# Substitutions in a Minibinder Against PadR

The target was the PadR protein from Lactobacillales.

Target sequence: MPRPRVLPYIILGLLNKNGMMSGKDMISEFKTDISEFWTVSHSQLYPELQRMVDEKQIKVAEDVEVKDRKVINYVIEAKGQETLKRWLAEPITLKNDELTSLKLYCISDQRAPILQQILKQCLALHQQKVVHLKARKELLFGDELAIKANYGHYLILSRAIERESDYVNWLQSKIN

Starting minibinder sequence: MSRDNLNDEELREYIEEVRRRVEKAKSEDLEEQIEYVIEAFETGEQSNEEIVKQLRFIEFLLERL

Here is the predicted structure of the unmutated complex.
Amino acid sequence: MPRPRVLPYIILGLLNKNGMMSGKDMISEFKTDISEFWTVSHSQLYPELQRMVDEKQIKVAEDVEVKDRKVINYVIEAKGQETLKRWLAEPITLKNDELTSLKLYCISDQRAPILQQILKQCLALHQQKVVHLKARKELLFGDELAIKANYGHYLILSRAIERESDYVNWLQSKIN
Amino acid sequence: MSRDNLNDEELREYIEEVRRRVEKAKSEDLEEQIEYVIEAFETGEQSNEEIVKQLRFIEFLLERL
């Protein structure tokens, strides 16, 4: 099954947050801040910008002189804003949870209602994961012989419980 | 006038034509954009039709400068 394209939403999120950006500005953000949690294929940027302009999600801004150089900037249009809004509001599931960081990156306002919605959905998902993992550990590793027989699996499962529990605690700390 | 079914030699000529126009325009944004098109052509990462669409987009942007 092909993975959904995410790049349009990253572009919309950046433009909505920053107001106006050139392709070069977007590539710079891809290489720095975004690269810390997501890998973006730079070769797809300009084809995507062309398609998004054609679809009227974004437009080429009026010429802006920057230090005697011509800069091609893009701005988000109403259709793009509605697309971004729908994407941010999509339910968070096991299949799409890898996108949660990208959604958070697109939100600058601490008071935005969508931020709390995302955090609460993510919390509910990971609370269920902690419950499941703990039940699996009890089932599979209830005695010393089971642990000795599959110690590597025990290590992975016990670490996963710690990781997920820490994440749940962090999420709870950010929800109002 | 149609560039829909260019072979590799014809496409290479079109890329070079657009590259020269970008160079004259002195736009760092378009210079970077054409370099991505050139790389996509050389690696075969994109089809000839996709590359033509990108060249047409660059021509559109050139008209706005």
């Amino acid at each position: 099954m092909p993975r959904p394209r995410v790049l349009p939403y990253i572009i919309l999120g950046l433009l909505n947050k920053n107001g106006m950006m050139s392709g070069k500005d977007m590539i710079s953000e891809f290489k720095t801040d975004i690269s810390e949690f997501w890998t973006v294929s730079h070769s797809q940027l300009y084809p995507e910008l062309q398609r998004m302009v054609d679809e009227k999600q974004i437009k080429v801004a009026e010429d802006v002189e920057v230090k005697d150089r011509k800069v091609i900037n893009y701005v988000i249009e109403a259709k793009g804003q509605e697309t971004l809004k729908r994407w941010l509001a999509e339910p968070i599931t096991l299949k799409n949870d890898e996108l949660t960081s990208l959604k958070l990156y697109c939100i600058s306002d601490q008071r935005a209602p969508i931020l709390q919605q995302i955090l609460k959905q993510c919390l509910a998902l990971h609370q269920q994961k902690v419950v499941h993992l703990k039940a699996r550990k009890e089932l599979l590793f209830g005695d010393e012989l089971a642990i000795k027989a599959n110690y590597g699996h025990y290590l992975i499962l016990s670490r996963a419980i710690e990781r997920e529990s820490d994440y749940v605690n962090w999420l709870q700390s950010k929800i109002n | 006038m149609s560039r829909d079914n260019l072979n590799d030699e014809e496409l290479r000529e079109y890329i070079e034509e657009v590259r020269r126009r970008v160079e004259k325009a002195k736009s760092e944004d378009l210079e970077e954009q054409i370099e991505y098109v050139i790389e996509a052509f050389e690696t075969g990462e994109q089809s000839n039709e996709e590359i033509v669409k990108q060249l047409r987009f660059i021509e559109f942007l050139l008209e706005r400068l």

Every structure and binding outcome here was computed, and none was measured.

## Asp29Glu/Glu32Asp/Gln33Lys/Arg64Tyr

Given Asp29Glu/Glu32Asp/Gln33Lys/Arg64Tyr, the binder was predicted to bind far worse than the starting design. In the binder's second helix, Asp29 had hydrogen-bonded to the backbone of target Ile72, Gln33 had rested against target Tyr46, and Glu32 had grazed the surface. Arg64, in the third helix, had leaned on target Val60. The candidate could not be placed reliably on the target and was discarded. The longer glutamate may have spoiled the backbone bond, although no single substitution could be blamed.

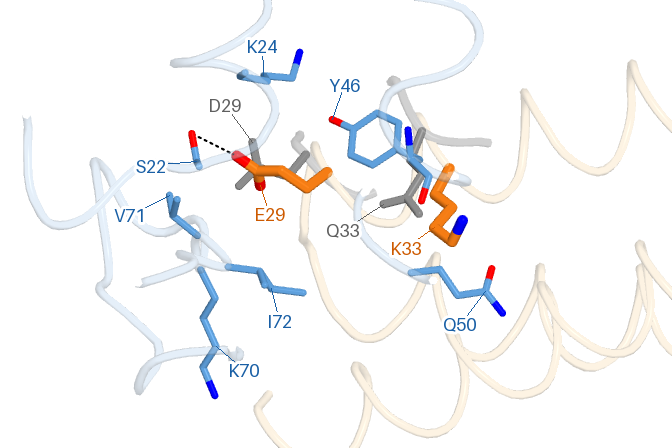
Asp29Glu and Gln33Lys near target Tyr46 and Ile72, with old side chains gray, new ones orange and target residues blue. Here and below, any dashes link polar atoms that lie close in one sampled model; the text counts only contacts that most of the models share.

## Glu28Ile/Tyr36Glu/Phe57Ile/Leu65Phe

When Glu28Ile/Tyr36Glu/Phe57Ile/Leu65Phe was tried, modelled binding dropped sharply. Binder Glu28 had formed a salt bridge with target Lys24, and the terminal Leu65 had contacted target Lys70 and Ile72. The ring of Tyr36 had covered target His42, Ser43 and Tyr46, while that of Phe57 had lain against target Leu49, Gln50, Val53 and Tyr74. Removing both rings plausibly cost packing, but no dependable complex emerged to show it. The starting design was retained.

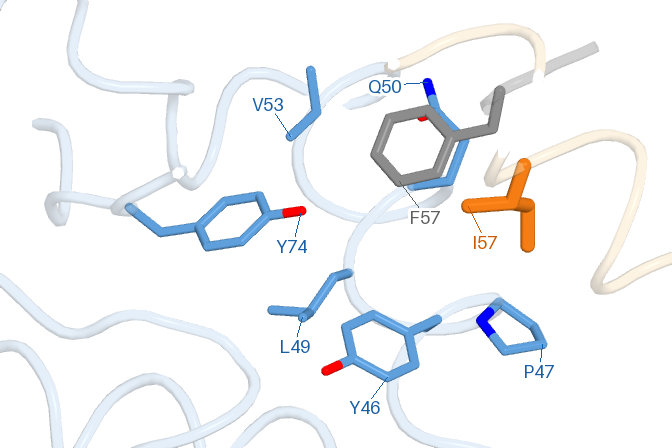
Phe57Ile beside target Leu49, Gln50, Val53 and Tyr74.

## Glu28Ala/Tyr36Phe/Glu45Asp/Arg64Lys

The Glu28Ala/Tyr36Phe/Glu45Asp/Arg64Lys candidate had a predicted affinity similar to that of the best design so far and was not kept. Ala28 gave up the salt bridge, while Phe36 stayed against target His42 and Tyr46 and reached Ile27. The loop residue Asp45 made no lasting contact, and Lys64 only brushed target Val60 and Asp63. Binder Ser27 gained a hydrogen bond to target Lys70 as Leu65 lost one. Neither the salt bridge nor the hydroxyl of Tyr36 appeared essential.

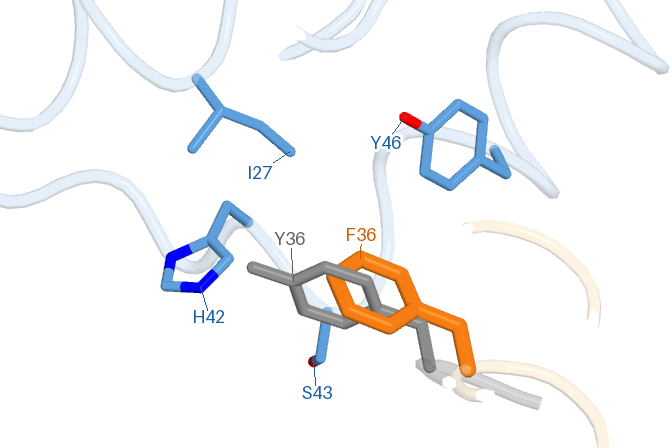
Tyr36Phe among target Ile27, His42, Ser43 and Tyr46.

## Glu28Asp

With Glu28Asp swapped in, the binder was expected to bind much as before. The shorter acid kept its salt bridge with target Lys24 and also paired with Arg69. Binder Lys26 and Ser27 gained hydrogen bonds to the backbone of target Lys70, while Leu65 lost its bond to that residue. These changes apparently balanced out, and the starting design stayed.

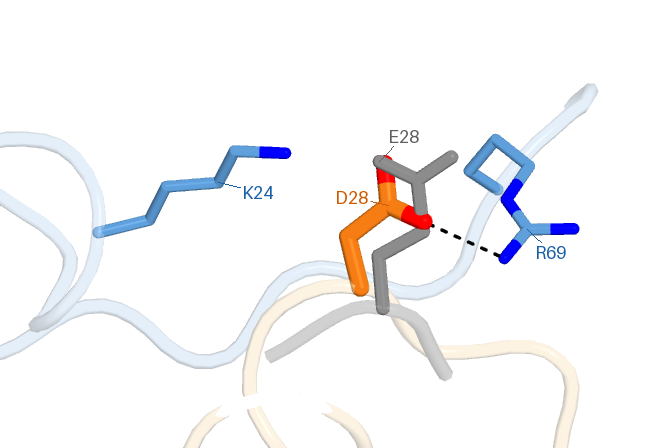
Glu28Asp with target Lys24 and Arg69.

## Arg64Glu

A binder given Arg64Glu was predicted to bind about as well as the starting design, which was retained. Glutamate lay against target Val60 as arginine had, although the backbone bond from binder Leu65 to target Lys70 disappeared. Tolerance of a reversed charge suggested that this contact relied on the side chain's hydrocarbon portion.

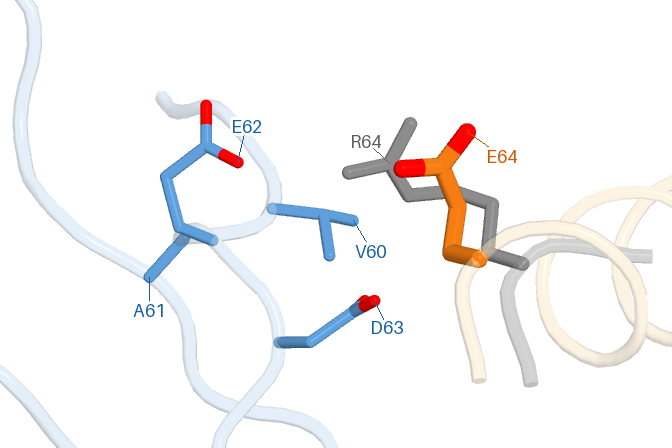
Arg64Glu alongside target Val60 through Asp63.

## Glu45Gly

Glu45Gly was tried, and computed binding held steady. The loop glutamate had only skimmed target Ser43 and Gln44, so there was probably little to lose when glycine made no persistent contact. Binder Leu65 again lost its hydrogen bond. The substitution was not carried forward.

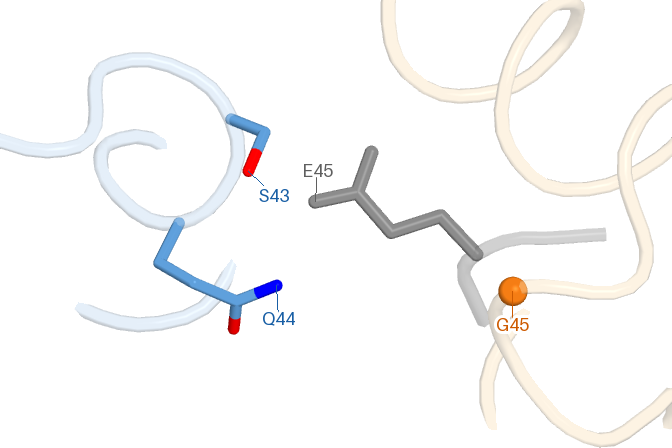
Glu45Gly near target Ser43 and Gln44.

## Tyr36Trp/Phe57His/Leu61Met/Arg64Asn

For Tyr36Trp/Phe57His/Leu61Met/Arg64Asn, predicted affinity was far lower than for the best design so far. Tryptophan added bulk where Tyr36 had met target His42, Ser43 and Tyr46. Along the binder's third helix, Phe57 became more polar, Leu61 on target Ile72 became more flexible, and Arg64 on target Val60 became shorter. Crowding or weaker hydrophobic packing could have been responsible, but the candidate had no trustworthy placement and was rejected.

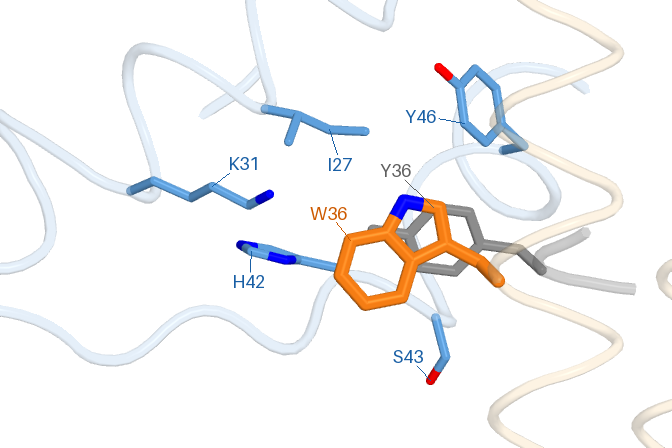
Tyr36Trp near target Ile27, Lys31, His42, Ser43 and Tyr46.

## Asp29Thr/Glu32Gln/Leu61Val/Arg64Leu

Swapping in Asp29Thr/Glu32Gln/Leu61Val/Arg64Leu produced a much weaker predicted binder, which was set aside. Threonine removed the carboxylate that had bonded to the backbone of target Ile72, and valine shortened the side chain that had packed against the same residue. Either might have mattered more than changing the glancing Glu32 or the tolerant Arg64, but the new contacts could not be established.

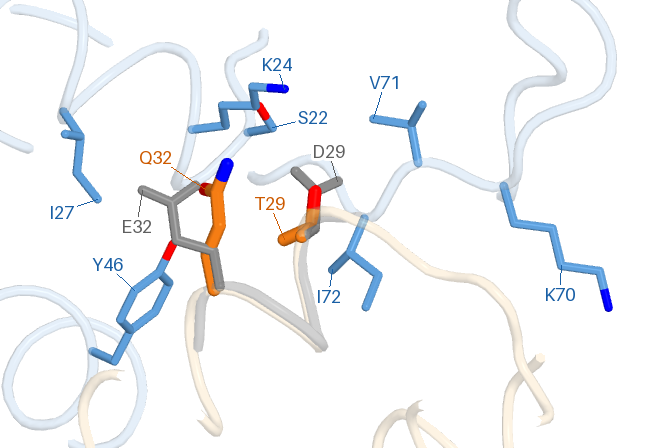
Asp29Thr and Glu32Gln, laid onto the earlier design's pose, near target Lys24, Tyr46 and Ile72.

## Arg64Leu

Given Arg64Leu alone, the binder was expected to bind about the same, and the starting design remained. Leucine preserved the contact with target Val60. Binder Ser27 bonded to target Lys70 as Leu65 lost its bond, and Asp29 settled against target Val71. This result implied that the preceding loss involved the other substitutions.

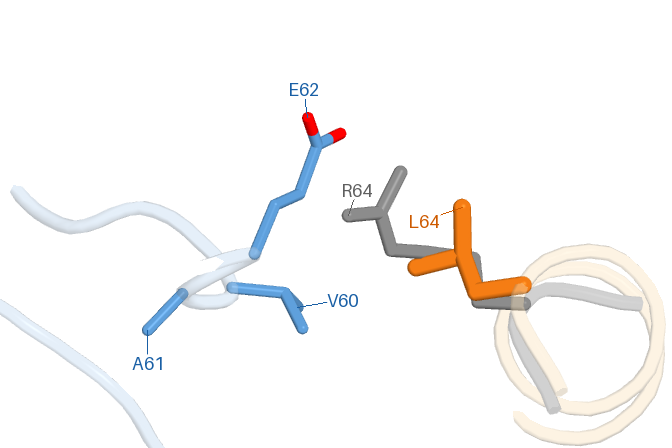
Arg64Leu beside target Val60, Ala61 and Glu62.

## Ser27Asn

When Ser27Asn was tried, modelled binding stayed level. The loop serine had lightly touched target Lys70 and Ile72, whereas asparagine hydrogen-bonded to the Lys70 backbone. Binder Glu32 also gained a bond to target Tyr46. Such bonds replace ones made with water, which may explain the lack of benefit. Serine was retained.

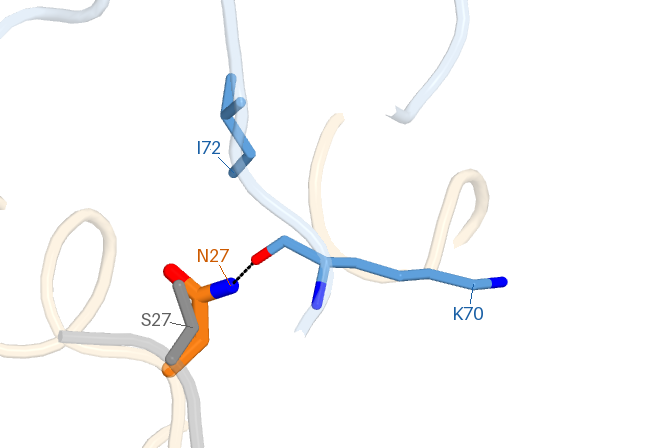
Ser27Asn next to target Lys70 and Ile72.

## Glu28Asp/Glu32Asp/Gln33Met/Tyr36Val

The Glu28Asp/Glu32Asp/Gln33Met/Tyr36Val candidate had a far higher predicted affinity and became the best design so far. All four substitutions lay in the second helix. Asp28 formed its salt bridge with target Arg69 instead of Lys24. Where Glu32 had made only marginal contact, Asp32 hydrogen-bonded to target His42 and Tyr46 and pressed against Lys24 and Tyr46. Met33 offered target Tyr46 a less polar partner than glutamine, and the smaller Val36 still met target His42, Ser43 and Tyr46.

Elsewhere, binder Lys26 and Ser27 bonded to the backbone of target Lys70, while Phe57 lost contact with target Val53 and Leu65 with target Ile72. Shorter side chains may have let the helix seat more closely. Glu28Asp alone had been neutral, and Glu32Asp had appeared in a much poorer candidate, so the gain could be assigned only to the combination.

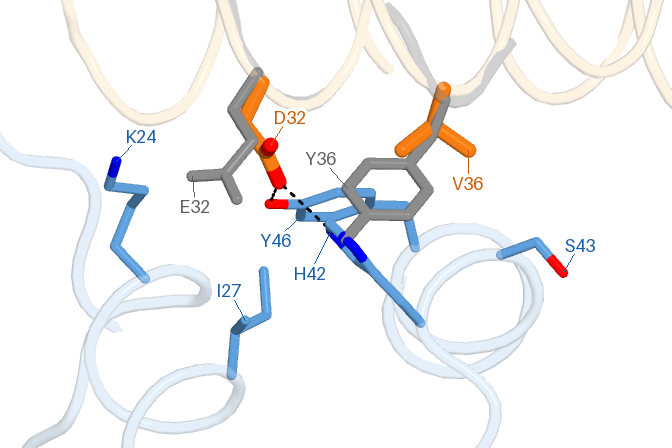
Tyr36Val and Glu32Asp facing target Lys24, Ile27, His42, Ser43 and Tyr46.

## Asp28Glu

Swapping in Asp28Glu left a weaker predicted binder, so aspartate was kept. Asp28 had both packed against and paired with target Arg69, whereas glutamate bridged to target Lys24 and Arg69 without that packing. Because the two acids had been equivalent in the starting design, the preference probably depended on the remodelled helix.

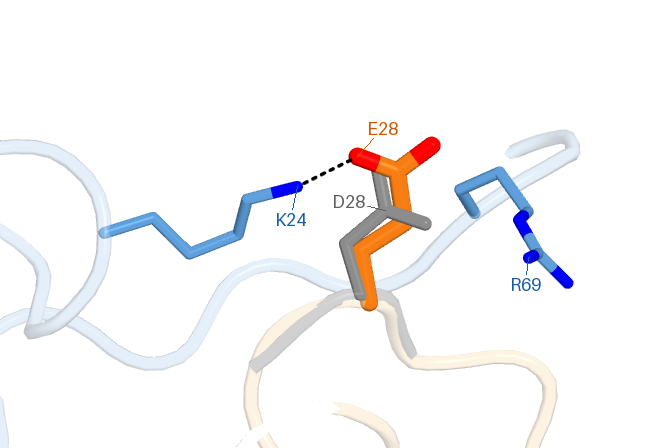
Asp28Glu with target Lys24 and Arg69.

## Gln46Tyr

Given Gln46Tyr, the binder was predicted to bind better, and the substitution was carried forward. The loop glutamine had scarcely reached target Ser43 and Gln44. The binder's new tyrosine hydrogen-bonded to the backbone of target Ser43, and neighbouring Glu45 also gained a bond to that serine. The rigid ring may have held its hydroxyl within reach and steadied the loop.

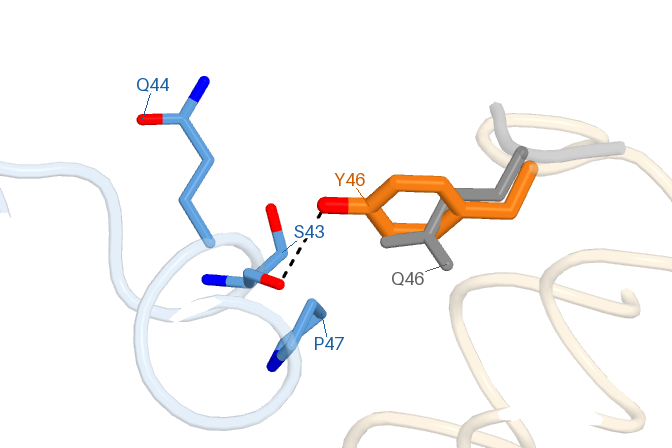
Binder Gln46Tyr near target Ser43, Gln44 and Pro47.

## Asp29Ala/Glu31Leu/Phe57Gln/Leu65Ile

Asp29Ala/Glu31Leu/Phe57Gln/Leu65Ile was tried, and computed binding fell steeply. In the best design so far, Asp29 bonded to the backbones of target Lys24 and Ile72, and Glu31 paired with target Arg69. Alanine and leucine side chains could do neither. Phe57 had rested on target Leu49 and Gln50, and Leu65 on target Lys70. No reliable complex was obtained, and the candidate was dropped with the individual effects unresolved.

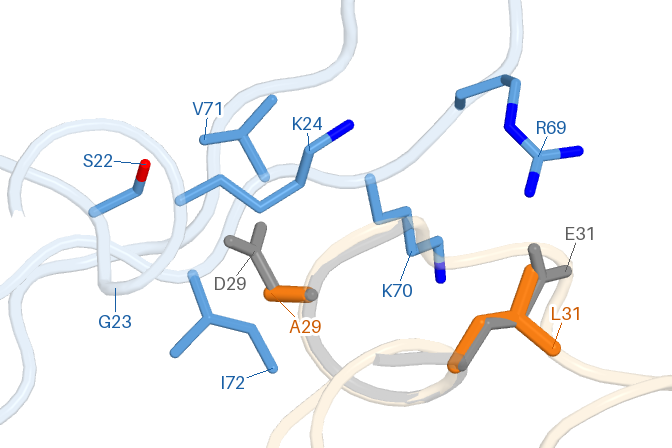
Asp29Ala and Glu31Leu, laid onto the earlier design's pose, near target Lys24, Arg69 and Ile72.

## Asp29Leu/Glu31Asp/Glu45Asp/Tyr46Leu

Predicted affinity for Asp29Leu/Glu31Asp/Glu45Asp/Tyr46Leu was far below that of the best design so far. The leucines removed the groups through which binder Asp29 and Tyr46 had bonded to the target backbone. The aspartates shortened the acids that had reached target Arg69 and Ser43. Lost polar contacts were a plausible cause, though the binder's placement was uncertain. None of these substitutions was adopted.

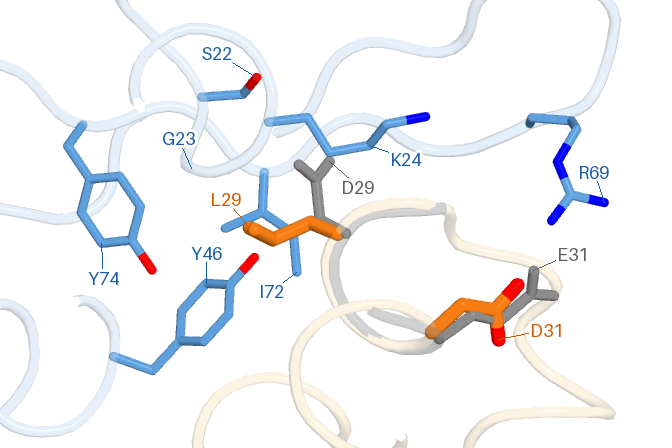
Asp29Leu and Glu31Asp, laid onto the earlier design's pose, near target Lys24, Arg69 and Ile72.

## The resulting design

The best design overall carried Glu28Asp/Glu32Asp/Gln33Met/Tyr36Val/Gln46Tyr. Its interface was modelled with confidence, and it was predicted to bind far better than the starting design.

Final sequence: MSRDNLNDEELREYIEEVRRRVEKAKSDDLEDMIEVVIEAFETGEYSNEEIVKQLRFIEFLLERL

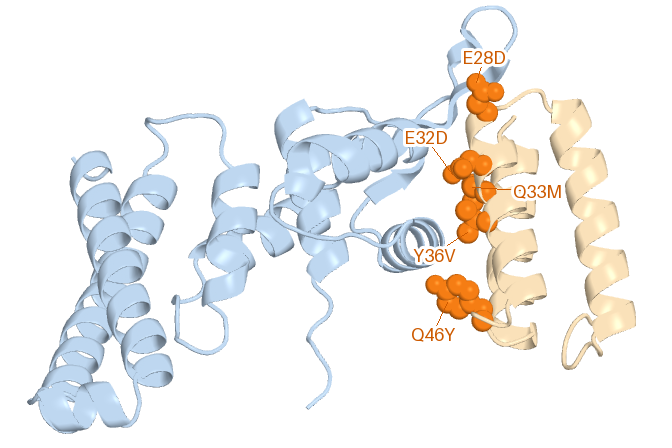
The final complex, with the target pale blue, the binder pale orange and side chains that differ from the start as orange spheres.

The predictions favored short acids along the binder's second helix: Asp28 for target Arg69, Asp29 for the backbones of target Lys24 and Ile72, and Asp32 for target His42 and Tyr46. Beside them, Glu31 also paired with target Arg69, and the nonpolar Met33 and Val36 lay against target Tyr46. In the binder's loops, Lys26 and Ser27 held the backbone of target Lys70, while a tyrosine at position 46 joined Glu45 in bonding to target Ser43. The third helix supplied hydrophobic packing, with Phe57 on target Leu49 and Gln50 and Leu61 on target Val60 and Ile72, whereas position 64 accepted varied side chains.

The predictions disfavored lengthening Asp28 in the remodelled helix. They also argued for leaving Asp29, Phe57 and Leu61 intact: every candidate that replaced one of them was expected to bind far worse, although each carried other substitutions too.